Student: The target is a BolA family transcriptional regulator from unclassified Leptospira: MRTTRIKNLLTDNFSPSKMEIIDFTNEHRGHSGQDGSDETHIRLHIGGEVFEDLTLLESHRRIQDCLKAEFASGLHALEIHILK

The starting nanobody, numbered sequentially like the target, is: QVKLEESGGGLVQAGRSLRLSCAASEHFSNYDYLGWFRQAPGKERESVAVIAVFGFMTSYADSVKGRFTISRDNAKKTLYLQMNSLKPEDTAVYYCAADYLNPRNEISWGQGTQVTVSS

Tutor: All structures and binding effects here are computed, so however believable, they remain unmeasured.

Student: What happens if the binder takes Tyr33 to Leu, Thr58 to Asp, Ser59 to Arg and Arg104 to Ile?

Tutor: A large predicted loss, with no reliable pose. Tyr33 had rested on the target's Leu57, His60 and Arg61 and hydrogen-bonded to Gln64. Leucine lacks its ring and hydroxyl, but any of the four changes could contribute.

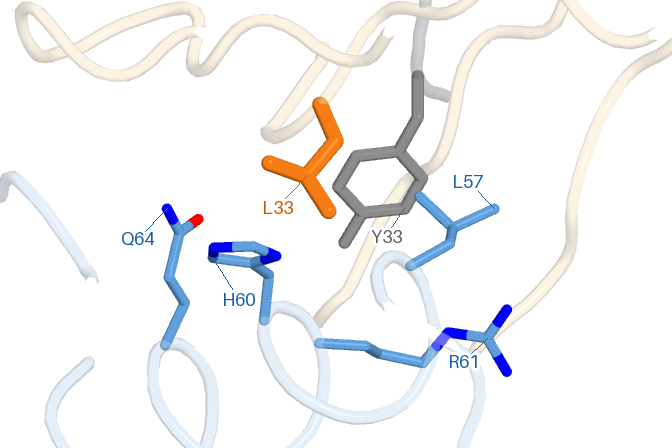
Tyr33 to Leu near target Leu57, His60, Arg61 and Gln64, with the old side chain gray, the new orange and the target blue. These views use one predicted model apiece and draw its polar contacts as dashes; the description keeps to bonds found in a majority of the models.

Student: And Ser59 to Asn alone?

Tutor: That also brings a large predicted loss and uncertain docking. The binder's serine nestles against target Leu56, His60 and Ile80, hydrogen-bonding to His60. Asparagine can hydrogen-bond too, so its extra size is the likely problem.

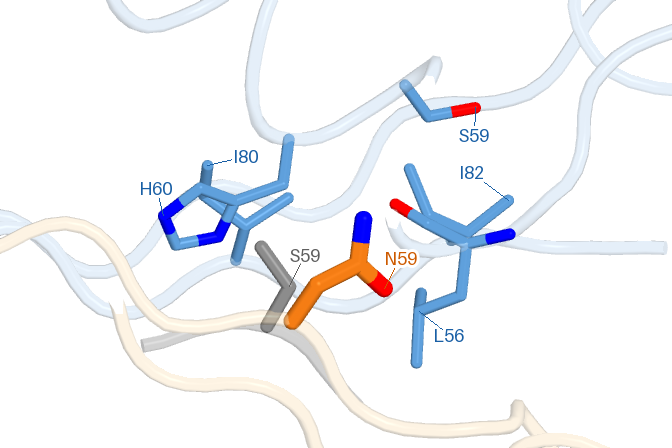
Ser59 to Asn, overlaid on the earlier pose, near target Leu56, His60 and Ile80.

Student: What about Ala52 to Ser?

Tutor: A predicted gain, making this the working design. Alanine only grazed the target's His60 and Gln64, whereas serine hydrogen-bonds to both, apparently supplying polar partners with little added bulk. Binder Arg104 also no longer sits near the like-charged target Arg61.

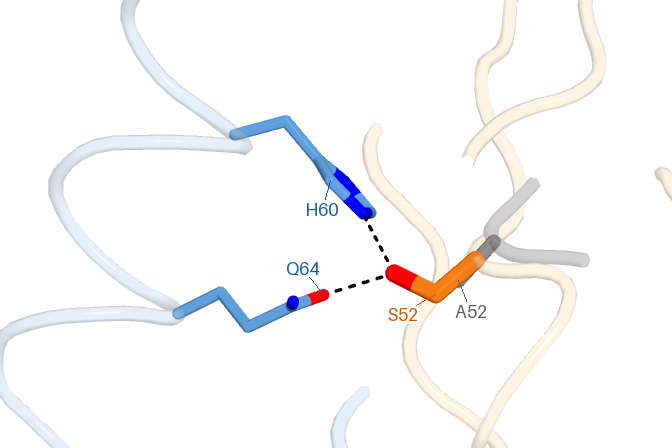
Ala52 to Ser beside target His60 and Gln64.

Student: On top of that, Gly55 to Ser, Met57 to Ile and Glu106 to Leu?

Tutor: The predicted gain is large, and all three join the working design. Ile57 keeps methionine's contacts with target His60, Gln64, Phe71 and Leu78 but drops Ile63 and Ile80. Ser55 brushes Gln64, Leu106 makes no lasting contact, and binder Tyr33 loses its hydrogen bond. Stiffer residues may steady the CDR2 loop, but the contacts don't explain the gain.

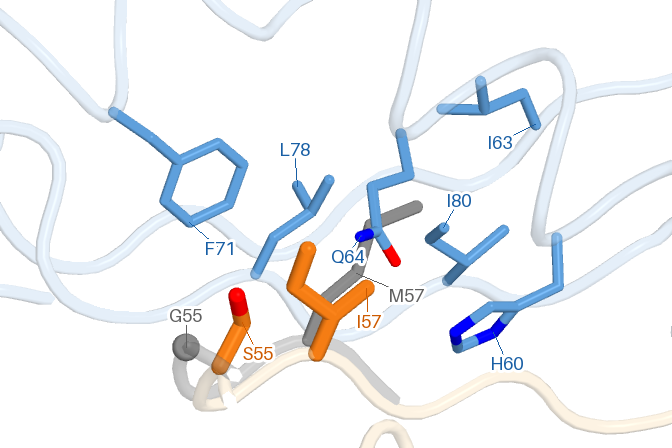
Met57 to Ile and Gly55 to Ser near target His60, Gln64, Phe71 and Leu78.

Student: Next, Val50 to Leu, Ser52 to Asp, Asp99 to Asn and Pro103 to Phe?

Tutor: A large predicted loss, leaving the pose unsettled. Val50 had fitted against Leu56, Leu57 and His60 on the target's helix. Leucine may crowd that spot, while aspartate puts a charge in place of Ser52's hydroxyl.

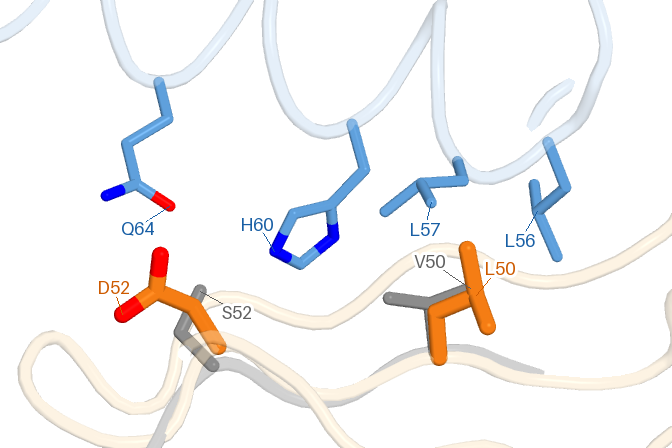
Val50 to Leu and Ser52 to Asp, overlaid on the earlier pose, near target Leu56, Leu57, His60 and Gln64.

Student: How about Val50 to Ala, Phe56 to Ile, Ile57 to Val and Asn102 to Arg?

Tutor: Together they give a large predicted loss. Ala50 hardly reaches the helix residues valine covered. The binder's Ile56 and Val57 keep their partners, and Ser55 gains a hydrogen bond to target Gln64, but three smaller side chains probably bury less hydrophobic surface.

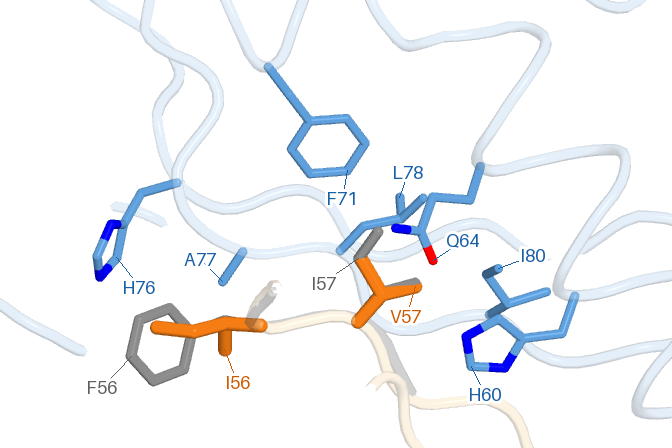
Ile57 to Val and Phe56 to Ile near target Phe71, His76, Ala77 and Leu78.

Student: Thr58 to Lys, Asp99 to Lys, Pro103 to Ser and Ile107 to Asp?

Tutor: The prediction is essentially unchanged, so the working design stays. Lys58 preserves threonine's backbone hydrogen bonds to target Leu78 and Ile80 and adds contact with Glu79. Lys99, however, puts positive charge near the target's Arg61. Favorable and unfavorable effects may cancel.

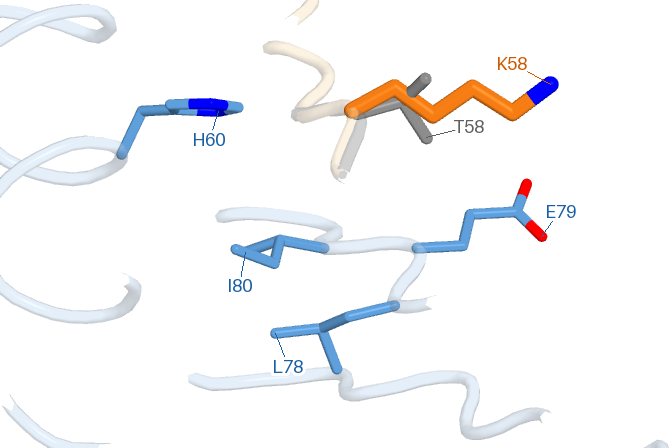
Thr58 to Lys beside target Leu78, Glu79 and Ile80.

Student: What of Val50 to His, Ile51 to Tyr, Ser59 to Gln and Asn102 to Asp?

Tutor: A large predicted loss, without a trustworthy complex. The binder's Val50 and Ser59 both lay against target Leu56 and His60, and larger polar groups plausibly fit that close, partly oily surface poorly.

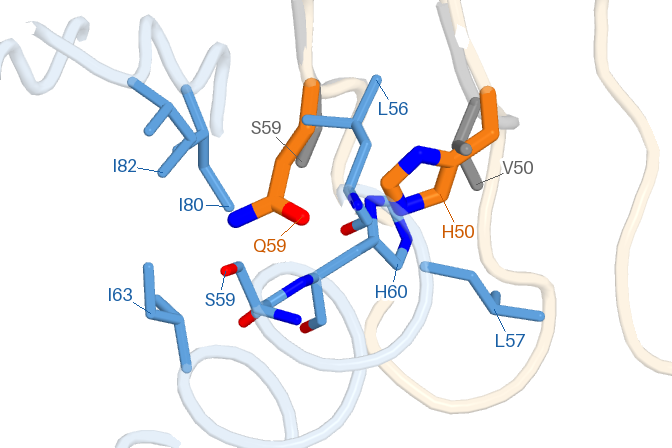
Ser59 to Gln and Val50 to His, overlaid on the earlier pose, near target Leu56, His60 and Ile80.

Student: Tyr33 to Phe, Val50 to Trp, Ile57 to Gln and Thr58 to Ser?

Tutor: Here the predicted loss is large and the placement unclear. Tryptophan far exceeds valine in bulk, and glutamine brings a polar amide to where isoleucine met the target's hydrophobic Phe71 and Leu78. Either could disrupt packing.

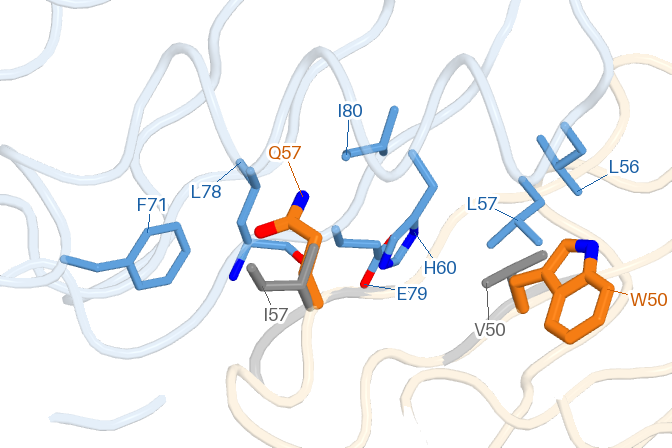
Ile57 to Gln and Val50 to Trp, overlaid on the earlier pose, near target Leu56, Leu57, Phe71 and Leu78.

Student: Suppose we take Tyr33 to Arg, Ser52 to Ile and Ser59 to Asp?

Tutor: Expect a large predicted loss, with no dependable pose. All three original residues touched the target's His60. Isoleucine cannot make Ser52's side-chain hydrogen bonds, arginine may repel target Arg61, and aspartate could bury a charge.

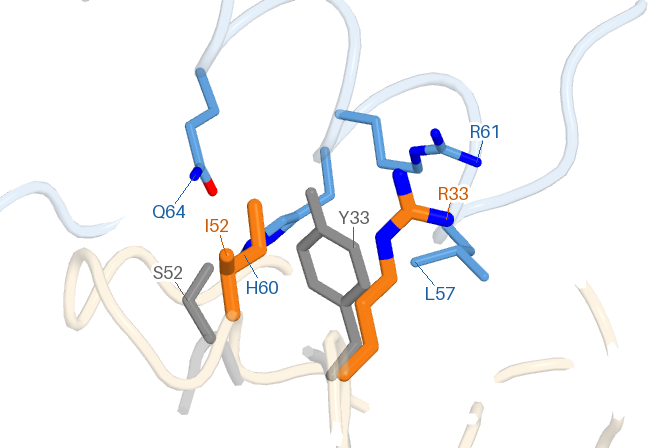
Tyr33 to Arg and Ser52 to Ile, overlaid on the earlier pose, near target His60, Arg61 and Gln64.

Student: Val50 to Leu, Ile57 to Thr and Ser59 to Ile?

Tutor: This variant shows a large predicted loss and no clear docking. Isoleucine removes the hydroxyl that binder Ser59 offered target His60, while threonine gives target Phe71 and Leu78 a smaller, more polar neighbor.

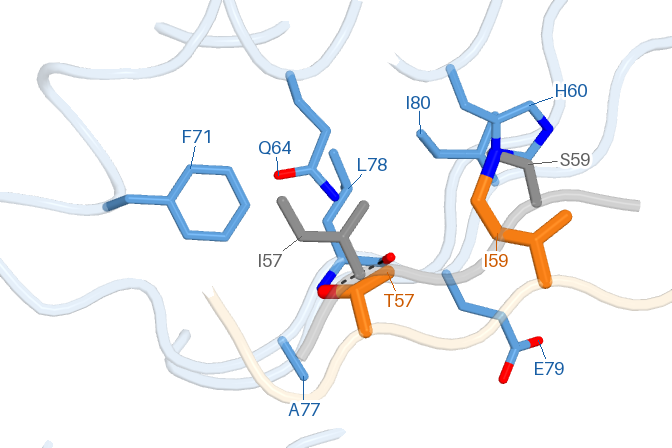
Ile57 to Thr and Ser59 to Ile near target His60, Phe71, Leu78 and Ile80.

Student: Tyr33 to Gly, Ser52 to Gly, Ser59 to Glu and Asn102 to Ser?

Tutor: A large predicted loss, and the pose is doubtful. The glycines strip away a ring and a hydroxyl that met the target's helix, and glutamate is probably too long for Ser59's niche.

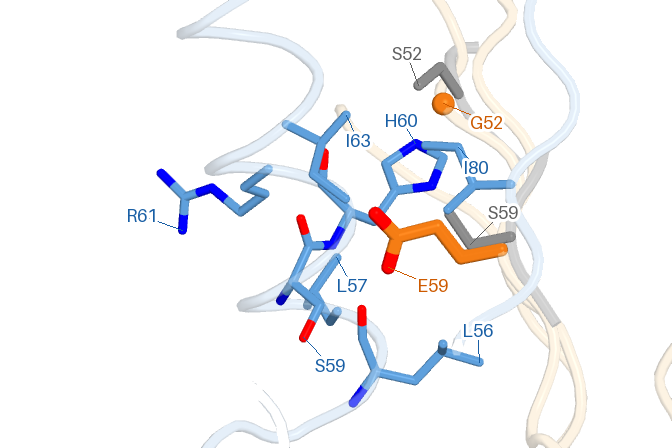
Ser59 to Glu and Ser52 to Gly, overlaid on the earlier pose, near target Leu56, His60 and Ile80.

Student: How do Ser55 to Asp, Phe56 to Glu, Ile57 to Leu and Asn102 to Asp fare?

Tutor: They produce a large predicted loss, with no convincing complex. The binder's Phe56 had leaned on target His76 and Ala77, its backbone bonded to Leu78. Swapping the ring for a carboxylate, beside another new acid, may make this stretch costly to bury.

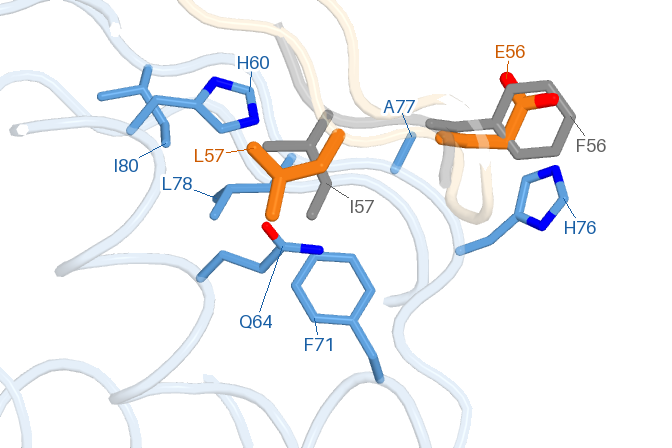
Ile57 to Leu and Phe56 to Glu near target Phe71, His76, Ala77 and Leu78.

Student: And Tyr31 to Ile, Tyr100 to Arg, Leu101 to Val and Asn102 to Gly?

Tutor: That is a predicted gain, and the working design takes all four. None of these positions touches the target consistently, before or after, so contacts offer no explanation. An effect on loop shape is possible.

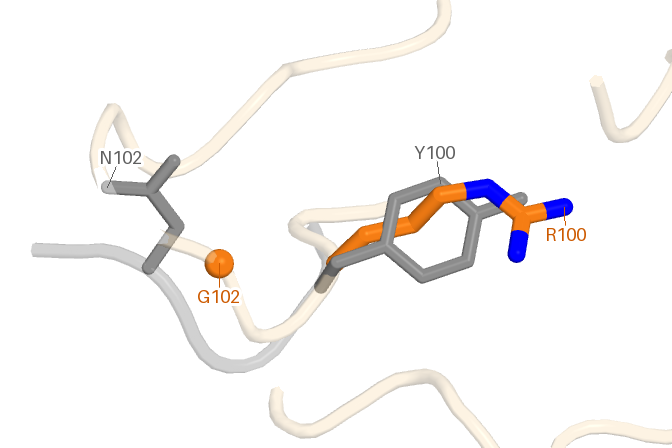
Asn102 to Gly and Tyr100 to Arg, with no target residue close enough to draw.

Student: Now Val50 to Ile, Phe56 to Leu, Ile57 to Met and Thr58 to Phe?

Tutor: The result is a large predicted loss. All four positions keep their partners, with Met57 adding target Ile80 and Phe58 adding Glu79. Farther along, binder Tyr60 loses its packing on target Glu79, and binder Asp62 its packing on Leu83. The strand may sit less well, though new hydrogen bonds to target Gln64 leave the evidence mixed.

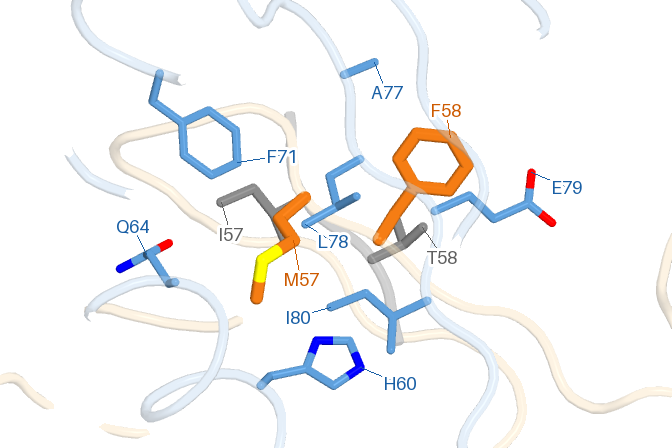
Ile57 to Met and Thr58 to Phe near target Phe71, Leu78, Glu79 and Ile80.

Student: What does Thr58 to Gly do by itself?

Tutor: It causes a large predicted loss, and no firm pose emerges. Threonine bonded to target Leu78 and Ile80 through its backbone, which glycine shares. But glycine is flexible and a poor strand former, so it probably loosens the pairing that both threonine and lysine support.

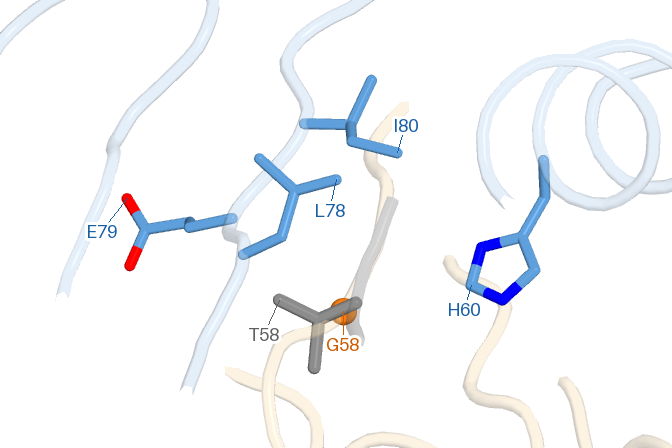
Thr58 to Gly, overlaid on the earlier pose, beside target Leu78, Glu79 and Ile80.

Student: Ile51 to Arg, Ser59 to Leu and Asn105 to Leu?

Tutor: Again a large predicted loss, with the docking unresolved. Ile51 only skimmed target His60, and Asn105 had no stable contact. Leucine loses Ser59's hydrogen bond and adds bulk, consistent with a tight site, though the other changes may matter.

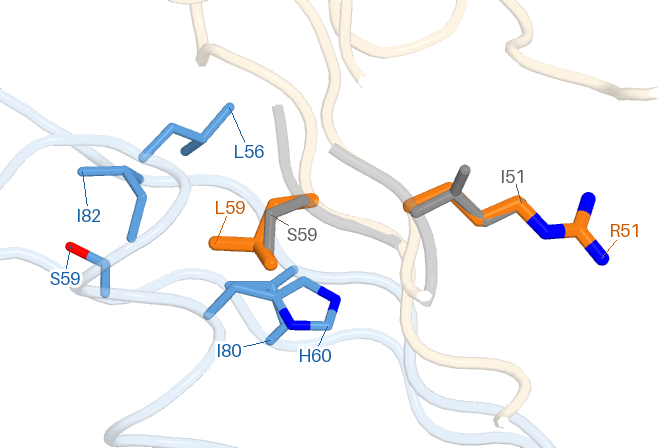
Ser59 to Leu and Ile51 to Arg near target Leu56, His60 and Ile80.

Student: What about Tyr33 to Trp, Phe56 to Leu and Thr58 to Val?

Tutor: A predicted loss, though a milder one. Trp33 keeps target Leu57 but gives up His60 and Arg61, perhaps covering the helix less well. The binder's Leu56 and Val58 retain their backbone bonds, and its Asp32 gains a salt bridge to target Arg61, evidently without making up the difference.

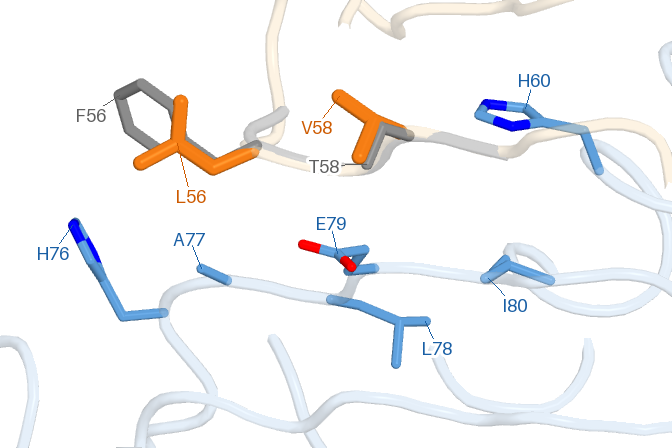
Thr58 to Val and Phe56 to Leu along target His76, Ala77, Leu78, Glu79 and Ile80.

Student: Val50 to Leu, Ile51 to Leu and Thr58 to Ser?

Tutor: These conservative swaps give a large predicted loss and an indefinite pose. Each removes a beta-branched side chain, a type that favors strands. That could weaken both position 50's fit against the target's helix and position 58's pairing with its strand.

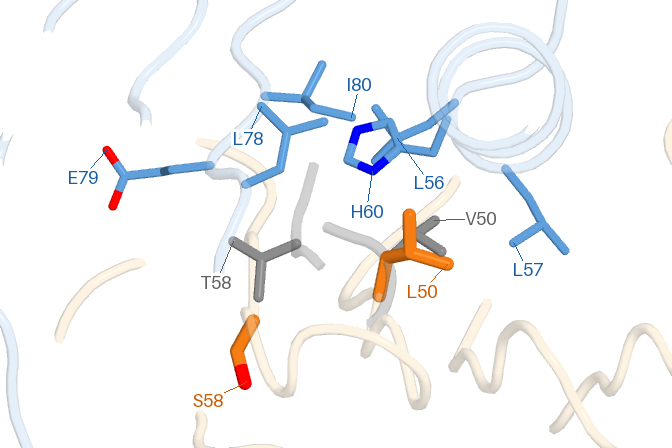
Val50 to Leu and Thr58 to Ser, overlaid on the earlier pose, near target Leu56, His60, Leu78 and Ile80.

Student: Which design comes out best?

Tutor: The working design carrying Ile31, Ser52, Ser55, Ile57, Arg100, Val101, Gly102 and Leu106, a large predicted gain over the start, with a confidently modelled interface: QVKLEESGGGLVQAGRSLRLSCAASEHFSNIDYLGWFRQAPGKERESVAVISVFSFITSYADSVKGRFTISRDNAKKTLYLQMNSLKPEDTAVYYCAADRVGPRNLISWGQGTQVTVSS

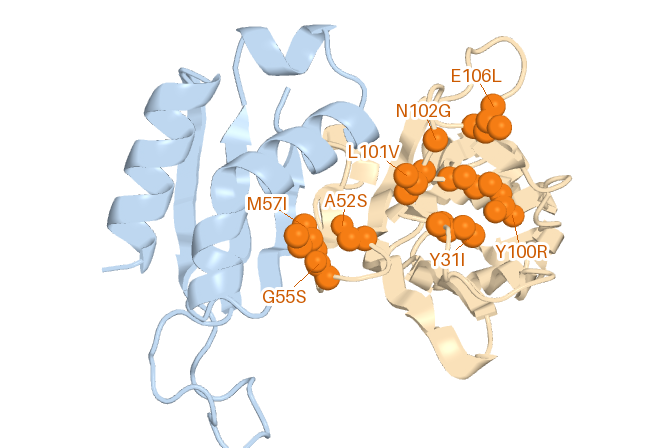
The final complex, with the target pale blue, the binder pale orange and the changed side chains as orange spheres.

Student: So what does this target want from a binder?

Tutor: The predictions favor a strand that pairs with the target's own. Binder Phe56, Thr58, Tyr60 and Asp62 make backbone hydrogen bonds to target Leu78, Ile80 and Ile82. Position 58 appears to tolerate lysine, but not glycine. Hydrophobic side chains suit binder positions 56 and 57, with phenylalanine on target His76 and Ala77, and isoleucine on Phe71 and Leu78.

Against the helix, they favor small hydroxyls at binder positions 52 and 59, both bonding to target His60. Binder Val50 and Tyr33 supply the packing, and Asp99 forms a salt bridge with target Arg61. The clearest things to avoid are enlarging Ser59 and making position 58 flexible. Resizing Val50 or adding acids near the helix also looks unfavorable, though those changes only appear in combinations.